A binder for this site on a Motilimonas deacylase faces a mixed chemical problem. Leucine and phenylalanine side chains offer it nonpolar surface, but among them lie acidic, basic and hydroxyl groups, which are costly to bury without a partner. Our starting minibinder approaches them with two helices.

Target sequence: MTLLRLESYLQHAHVAVQVMEHAAAFKAEEIAANAHVSSIDFAKTLLLSLDGDDVMLILPACYEVDIAALSKAQGVKKVRFWLEQKMAEKFPDCEVGAAPPFGVLYGLPVMIARELTLREHIYFNAGNHHQVMKMDYLDYHDLVMPTTISQGYVRRNPARHIHVHHAHFSH

Starting binder: MTERERRRRRYIRAYYRVERALEVVAEQLDALDPGEDPERRKRLIARELALLRLRKAAYEQAEALA

Backbone model:
Amino acid sequence: MTLLRLESYLQHAHVAVQVMEHAAAFKAEEIAANAHVSSIDFAKTLLLSLDGDDVMLILPACYEVDIAALSKAQGVKKVRFWLEQKMAEKFPDCEVGAAPPFGVLYGLPVMIARELTLREHIYFNAGNHHQVMKMDYLDYHDLVMPTTISQGYVRRNPARHIHVHHAHFSH
Amino acid sequence: MTERERRRRRYIRAYYRVERALEVVAEQLDALDPGEDPERRKRLIARELALLRLRKAAYEQAEALA
């Protein structure tokens, strides 16, 4: 159902998407590995309440929320993760933990980590734990119009290298 | 060199010029302490997005002329 709802939305918007199947996994970094996607390119969807206001937060698979920093950056006192029952009620067409980063389809504002906005493509769960969608990032940004944030999260294992985009022009 | 080739080279140079501008914006964002100057941070993020769109456009124009 979520795949159909999302696919219909994308088709209506004339946005290209690639669907990839992979061995089932629940942790975002495992999903990225199974799909042969860099963990910085794979977007995990987090569902939070900020002083009671519900939001969808999109982070790279290799990142995690820094609750204190997010609270400070957003000017809120309480940051709470949703319970699984609330997720199931809000996204009845998705497996728990597999909602795509399209909060606008469910009436949720979307915040995204700056590091994802720098990527050429964005990869994410397609409503289940065995299918990933790939989309051009700027196409995603134009569809969702997320609020970009640069504070409130950290990389789980700090990178030793700065990942630099390199274009290859046709000869 | 043909006019087509000359135009293509201009877009490739524009691509790399935008890449340098993106590096500068990244450095400016990295120089801000947590919570420092939120309005400047917003402006830098907005500029970064605009540069990313320009880079994509330059790439696509160069490839259309390949």

All structures and outcomes here are computed, not measured, and each effect comes from comparing predicted interfaces. Every mutant is built on the baseline, the best design so far, and its mutations are kept only if it improves on that design. Mutations are always in the binder, and the partners named for them are in the target.

## Mutant 1: Arg8Met, Leu49Gln, Lys56Arg

In the first helix, Arg8 hydrogen-bonds to the target's Ser170 backbone. In the second, Leu49 rests on His141, and Lys56 lies against Leu138 while forming salt bridges with Asp136 and Asp139.

With the starting design as the baseline, these mutations sharply lower predicted affinity. The mutant has no reliable pose, so new contacts cannot be read, and any of the three changes could be responsible.

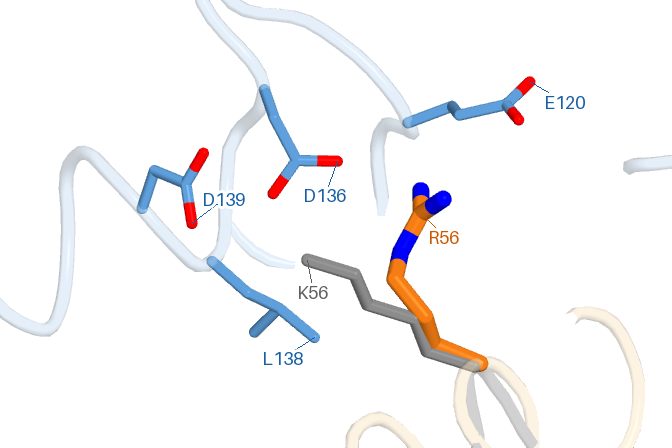
Lys56Arg laid onto the baseline pose near Asp136, Leu138 and Asp139, with the old side chain gray, the new one orange and target residues blue. Only one of the repeated predictions is pictured each time, with dashes for its possible hydrogen bonds; the description keeps to bonds found in a majority of the models.

## Mutant 2: Glu63Val

Near the end of the second helix, Glu63 touches the target's Phe169 and hydrogen-bonds to the side chain and backbone of Ser170.

The predicted affinity conferred by Glu63Val trails far behind that of the baseline, and the binder's placement becomes uncertain. Valine lacks a polar side chain, and its branching suits helices poorly; either might contribute.

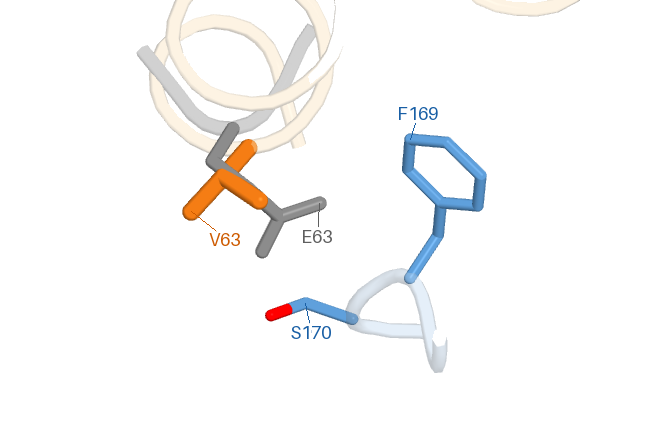
Glu63Val overlaid on the baseline pose beside Phe169 and Ser170.

## Mutant 3: Glu19Asp, Pro34Ile, Glu48Val

Glu19, in the first helix, grazes the target's His165, and Pro34, in the connecting loop, grazes Lys72 and Gln151. Glu48, in the second helix, lies against Leu118 and forms a salt bridge with Arg114.

Relative to the baseline, the trio greatly weakens the modelled association, leaving no dependable pose. Removing the countercharge for Arg114 is a plausible cause, though it is not tested alone.

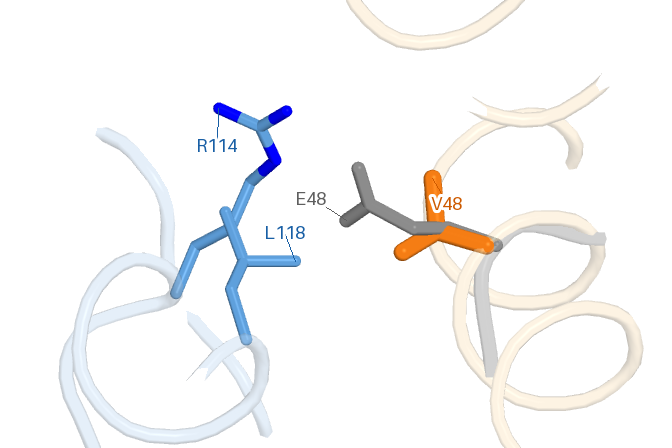
Glu48Val overlaid on the baseline pose near Arg114 and Leu118.

## Mutant 4: Arg55Lys

Arg55, in the second helix, leans on the target's His165.

This mutation drops predicted affinity far below baseline, and no convincing complex emerges. Since lysine keeps the charge, arginine's reach or its flat guanidinium group may be what matters.

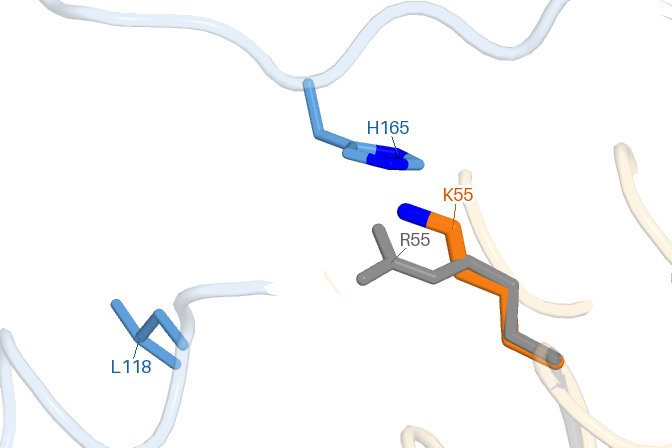
Arg55Lys overlaid on the baseline pose near Leu118 and His165.

## Mutant 5: Ala62Leu

Ala62, late in the second helix, sets its methyl group against the target's Phe169.

The affinity expected with Ala62Leu falls far short of the baseline's, with no trustworthy pose. Leucine suits an aromatic neighbor chemically, but there may be too little room for it.

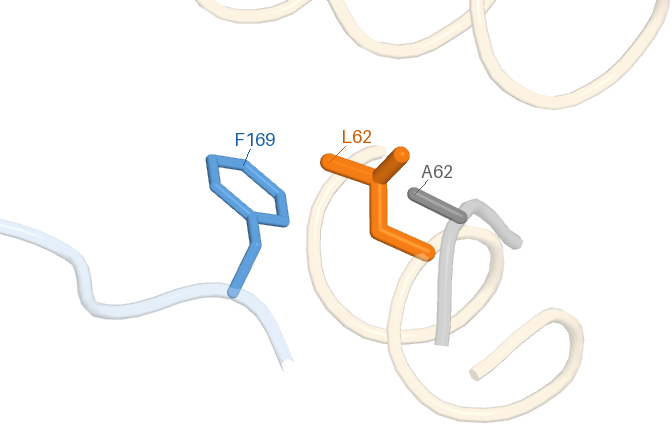
Ala62Leu overlaid on the baseline pose beside Phe169.

## Mutant 6: Arg53Tyr, Arg55Asn, Glu63Ala

All three lie in the second helix. Arg53 forms a salt bridge with the target's Asp142, Arg55 touches His165, and Glu63 meets Phe169 and Ser170.

Relative to the baseline, the predicted association is much weaker and its geometry unresolved. A salt bridge is sacrificed alongside two positions already sensitive to single mutations, so the loss cannot be apportioned.

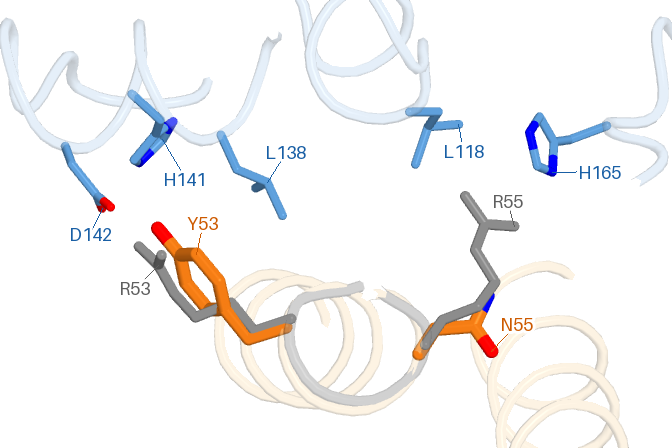
Arg53Tyr and Arg55Asn overlaid on the baseline pose near Leu138, His141, Asp142 and His165.

## Mutant 7: Ile12Phe, Tyr16Phe, Ile45Phe

Ile12 and Tyr16, in the first helix, both contact the target's Phe169. Ile45, in the second, sits against Thr148.

Together these mutations lower computed affinity steeply from baseline, and the binder finds no clear placement. Rings in place of the isoleucines may crowd the interface or the binder's own core, although the lost tyrosine hydroxyl could also matter.

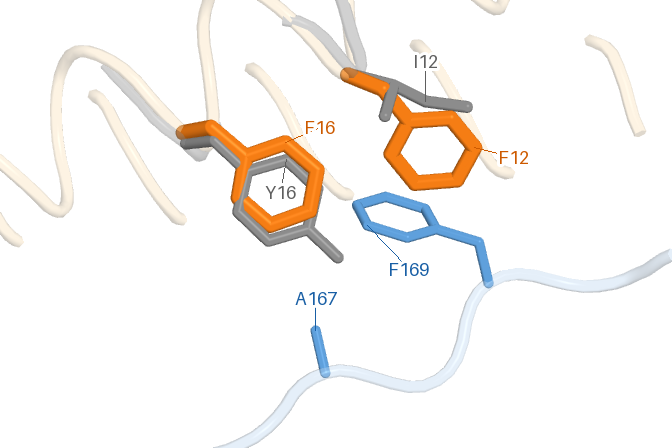
Ile12Phe and Tyr16Phe overlaid on the baseline pose near Ala167 and Phe169.

## Mutant 8: Arg8Ile, Leu49Phe, Ala62Asn

Arg8 hydrogen-bonds to the target's Ser170 backbone, Leu49 meets His141, and Ala62 meets Phe169.

The predicted affinity of this combination lags far behind the baseline's, and its pose is unreliable. A second larger residue at position 62 is consistent with tight space there, but the other two mutations confound that reading.

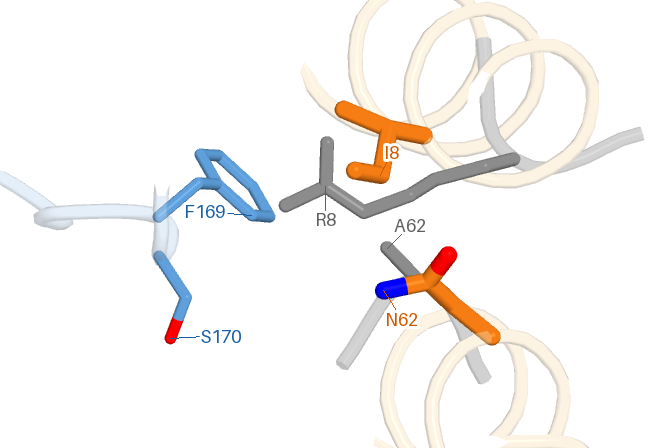
Arg8Ile and Ala62Asn overlaid on the baseline pose near Phe169 and Ser170.

## Mutant 9: Leu29Ser, Asp33Asn, Ala66Trp

Leu29, in the first helix, lies against the target's Arg114. Asp33 in the loop only brushes Gln151, as the terminal Ala66 does Ser170.

Relative to the baseline, these mutations severely weaken the modelled association, and no settled complex results. Serine may give up useful nonpolar contact with Arg114, or tryptophan may be too bulky.

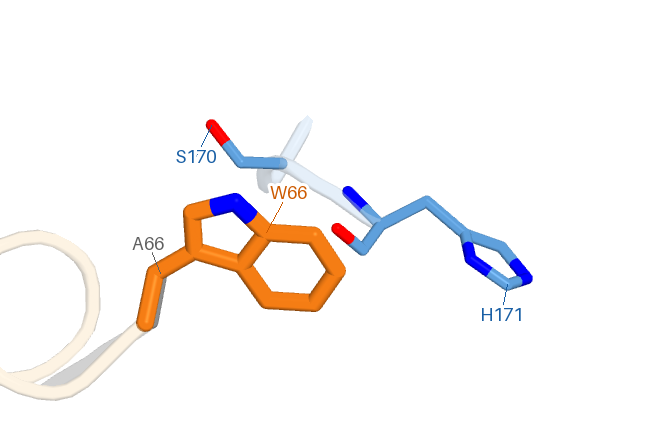
Ala66Trp overlaid on the baseline pose near Ser170 and His171.

## Mutant 10: Arg9Gln, Glu27Arg, Tyr59Arg

Arg9 and Glu27, in the first helix, have no persistent partners. Tyr59, in the second, contacts the target's Ala167 and Phe169 and hydrogen-bonds to the His168 backbone.

These mutations raise predicted affinity above baseline, and all three carry forward. Arg59 still touches Ala167 and Phe169, but exchanges the hydrogen bond for a salt bridge with Glu120. That pairing may help, yet Gln9 and Arg27, still without steady partners, could act through the binder's helix or charge distribution. The binder's Glu63 loses its Phe169 contact and Ser170 hydrogen bonds, so those are evidently dispensable here.

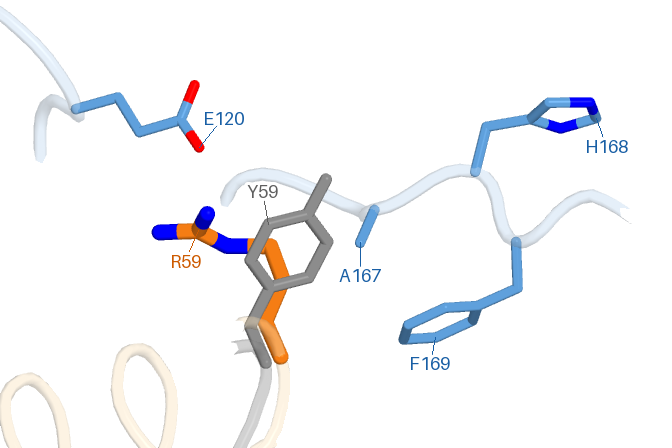
Tyr59Arg with the target's Glu120, Ala167, His168 and Phe169.

## Mutant 11: Tyr15Gln, Arg41Tyr, Lys56Ala

In the new baseline, Tyr15 of the first helix touches the target's Ala167 and Phe169 and hydrogen-bonds to the Ala167 backbone. In the second helix, Arg41 hydrogen-bonds to Ser150 and touches Gln151, while Lys56 pairs with Asp136 over Leu138.

The affinity predicted for this set trails the baseline's by a wide margin, with no credible pose. An aromatic contact and a salt bridge are removed at once, but no single mutation can be blamed.

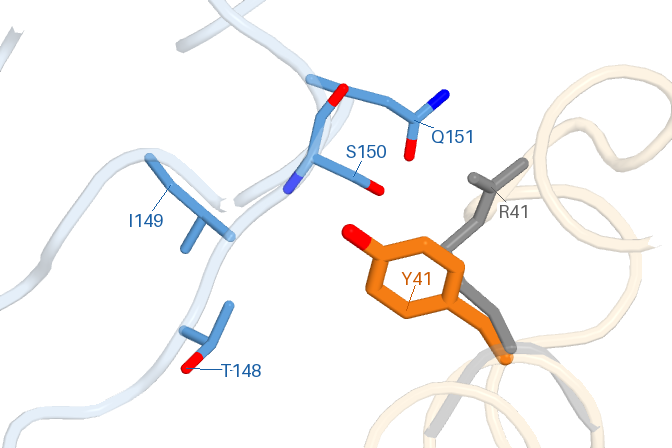
Arg41Tyr overlaid on the baseline pose near Thr148, Ser150 and Gln151.

## Mutant 12: Glu19Lys

Glu19, in the first helix, now hydrogen-bonds to the target's His166.

Relative to the baseline, Glu19Lys weakens the predicted association. Lys19 finds no lasting partner, and the binder also loses contacts from Arg8 to Ser170, Ile12 to Phe169 and Tyr15 to the Ala167 backbone. Replacing a hydrogen-bond acceptor with a cation probably loosens this helix's hold on the target's histidine-rich tail.

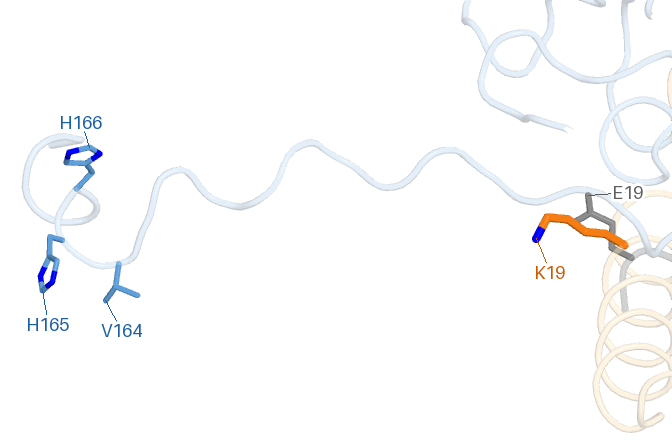
Glu19Lys with the target's Val164, His165 and His166.

## Mutant 13: Arg53Lys

Arg53 lies along the target's Leu138 and forms a salt bridge with Asp142.

Arg53Lys lowers expected affinity from baseline. Lysine keeps both interactions, so the contacts do not explain the loss. Arginine's ability to engage a carboxylate through two nitrogens may be the difference.

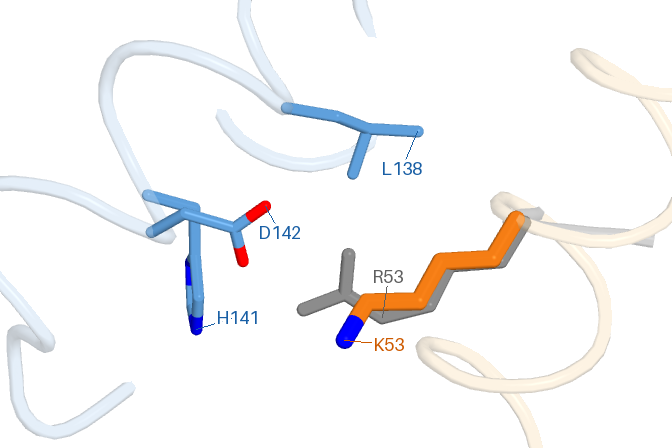
Arg53Lys with the target's Leu138, His141 and Asp142.

## Mutant 14: Arg41Tyr

Arg41, early in the second helix, hydrogen-bonds to the target's Ser150 and touches Gln151.

The predicted affinity conferred by Arg41Tyr exceeds that of the baseline, and the mutation is kept. Tyr41 rests on Ser150 and hydrogen-bonds to its side chain and to the backbones of Thr148 and Ser150, while the binder's Pro34 settles against Gln151. A rigid ring tipped with a hydroxyl appears to suit this uncharged polar patch. The loss in mutant 11 therefore probably involved the accompanying mutations at positions 15 and 56.

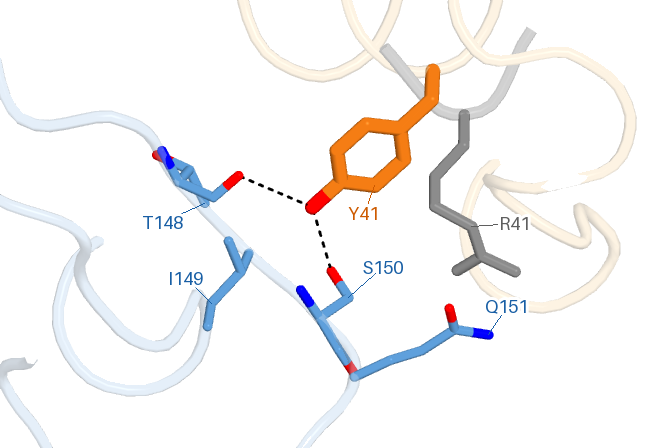
Arg41Tyr with the target's Thr148, Ile149, Ser150 and Gln151.

## Mutant 15: Ala26Tyr, Ile45Ala, Leu52His

Ala26, in the first helix, skims the target's Arg114. In the second, Ile45 contacts Thr148, and Leu52 lightly touches Thr117, Leu118 and Leu138.

These mutations push computed affinity far below baseline and leave the pose undetermined. Added bulk at 26, lost packing at 45 and a polar ring near the target's leucines are all possible causes.

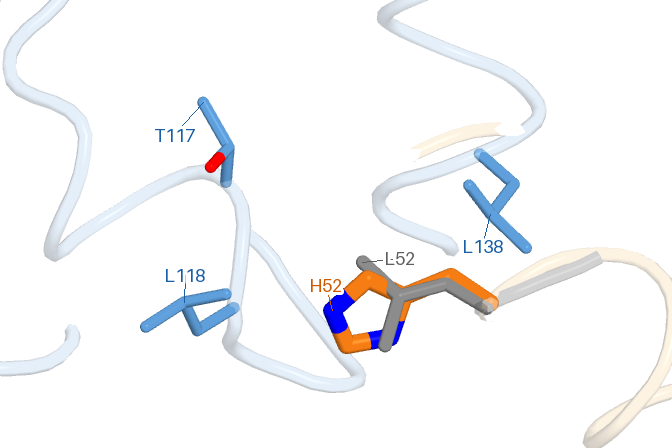
Leu52His overlaid on the baseline pose near Thr117, Leu118 and Leu138.

## Mutant 16: Arg59His

Arg59 forms a salt bridge with the target's Glu120.

The predicted affinity with Arg59His roughly equals that of the baseline, so arginine stays. His59 gives up the salt bridge but touches Phe169 and hydrogen-bonds to the His168 backbone, and the binder's Glu63 regains its contacts with Phe169 and Ser170. The two arrangements seem to offset each other.

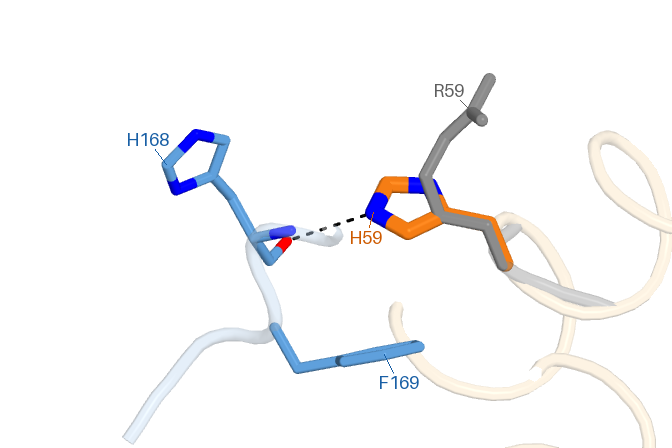
Arg59His near His168 and Phe169, with the baseline binder laid onto the mutant's pose.

## What the target asks of a binder

The best design is mutant 14, carrying Arg9Gln, Glu27Arg, Arg41Tyr and Tyr59Arg. Its modelled interface is confident, and it is predicted to bind far better than the starting design.

Final binder: MTERERRRQRYIRAYYRVERALEVVARQLDALDPGEDPERYKRLIARELALLRLRKAAREQAEALA

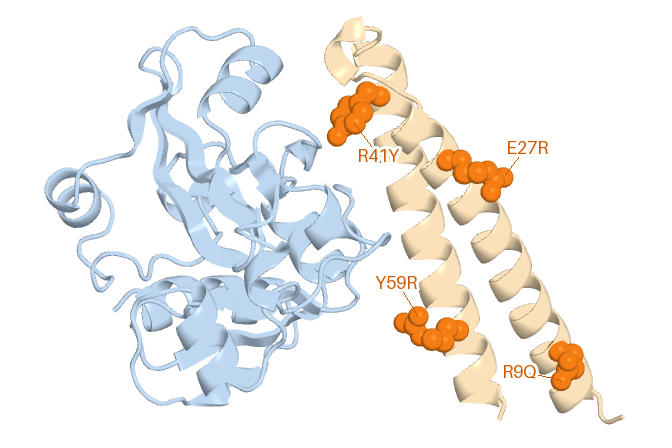
The final complex, with the target pale blue, the binder pale orange and side chains that differ from the start as orange spheres.

The predictions favor an interface carried by the second helix, with charges matched to the target's: Glu48 to Arg114, Arg53 to Asp142 and Lys56 to Asp136. Position 59 accepts either arginine facing Glu120 or histidine facing His168 and Phe169. At position 41, the best-supported gain, they favor tyrosine for hydrogen bonding to Thr148 and Ser150.

Nonpolar binder residues complete the surface, with Leu29 on Arg114, Pro34 on Gln151, Ile45 on Thr148 and Leu49 on His141. These four, like Glu48 and Lys56, were mutated only in combinations, so their individual requirements remain uncertain.

The predictions disfavor lysine at 19, 53 or 55, leucine at 62 and valine at 63. Even a swap that preserves charge can cost predicted affinity at this site.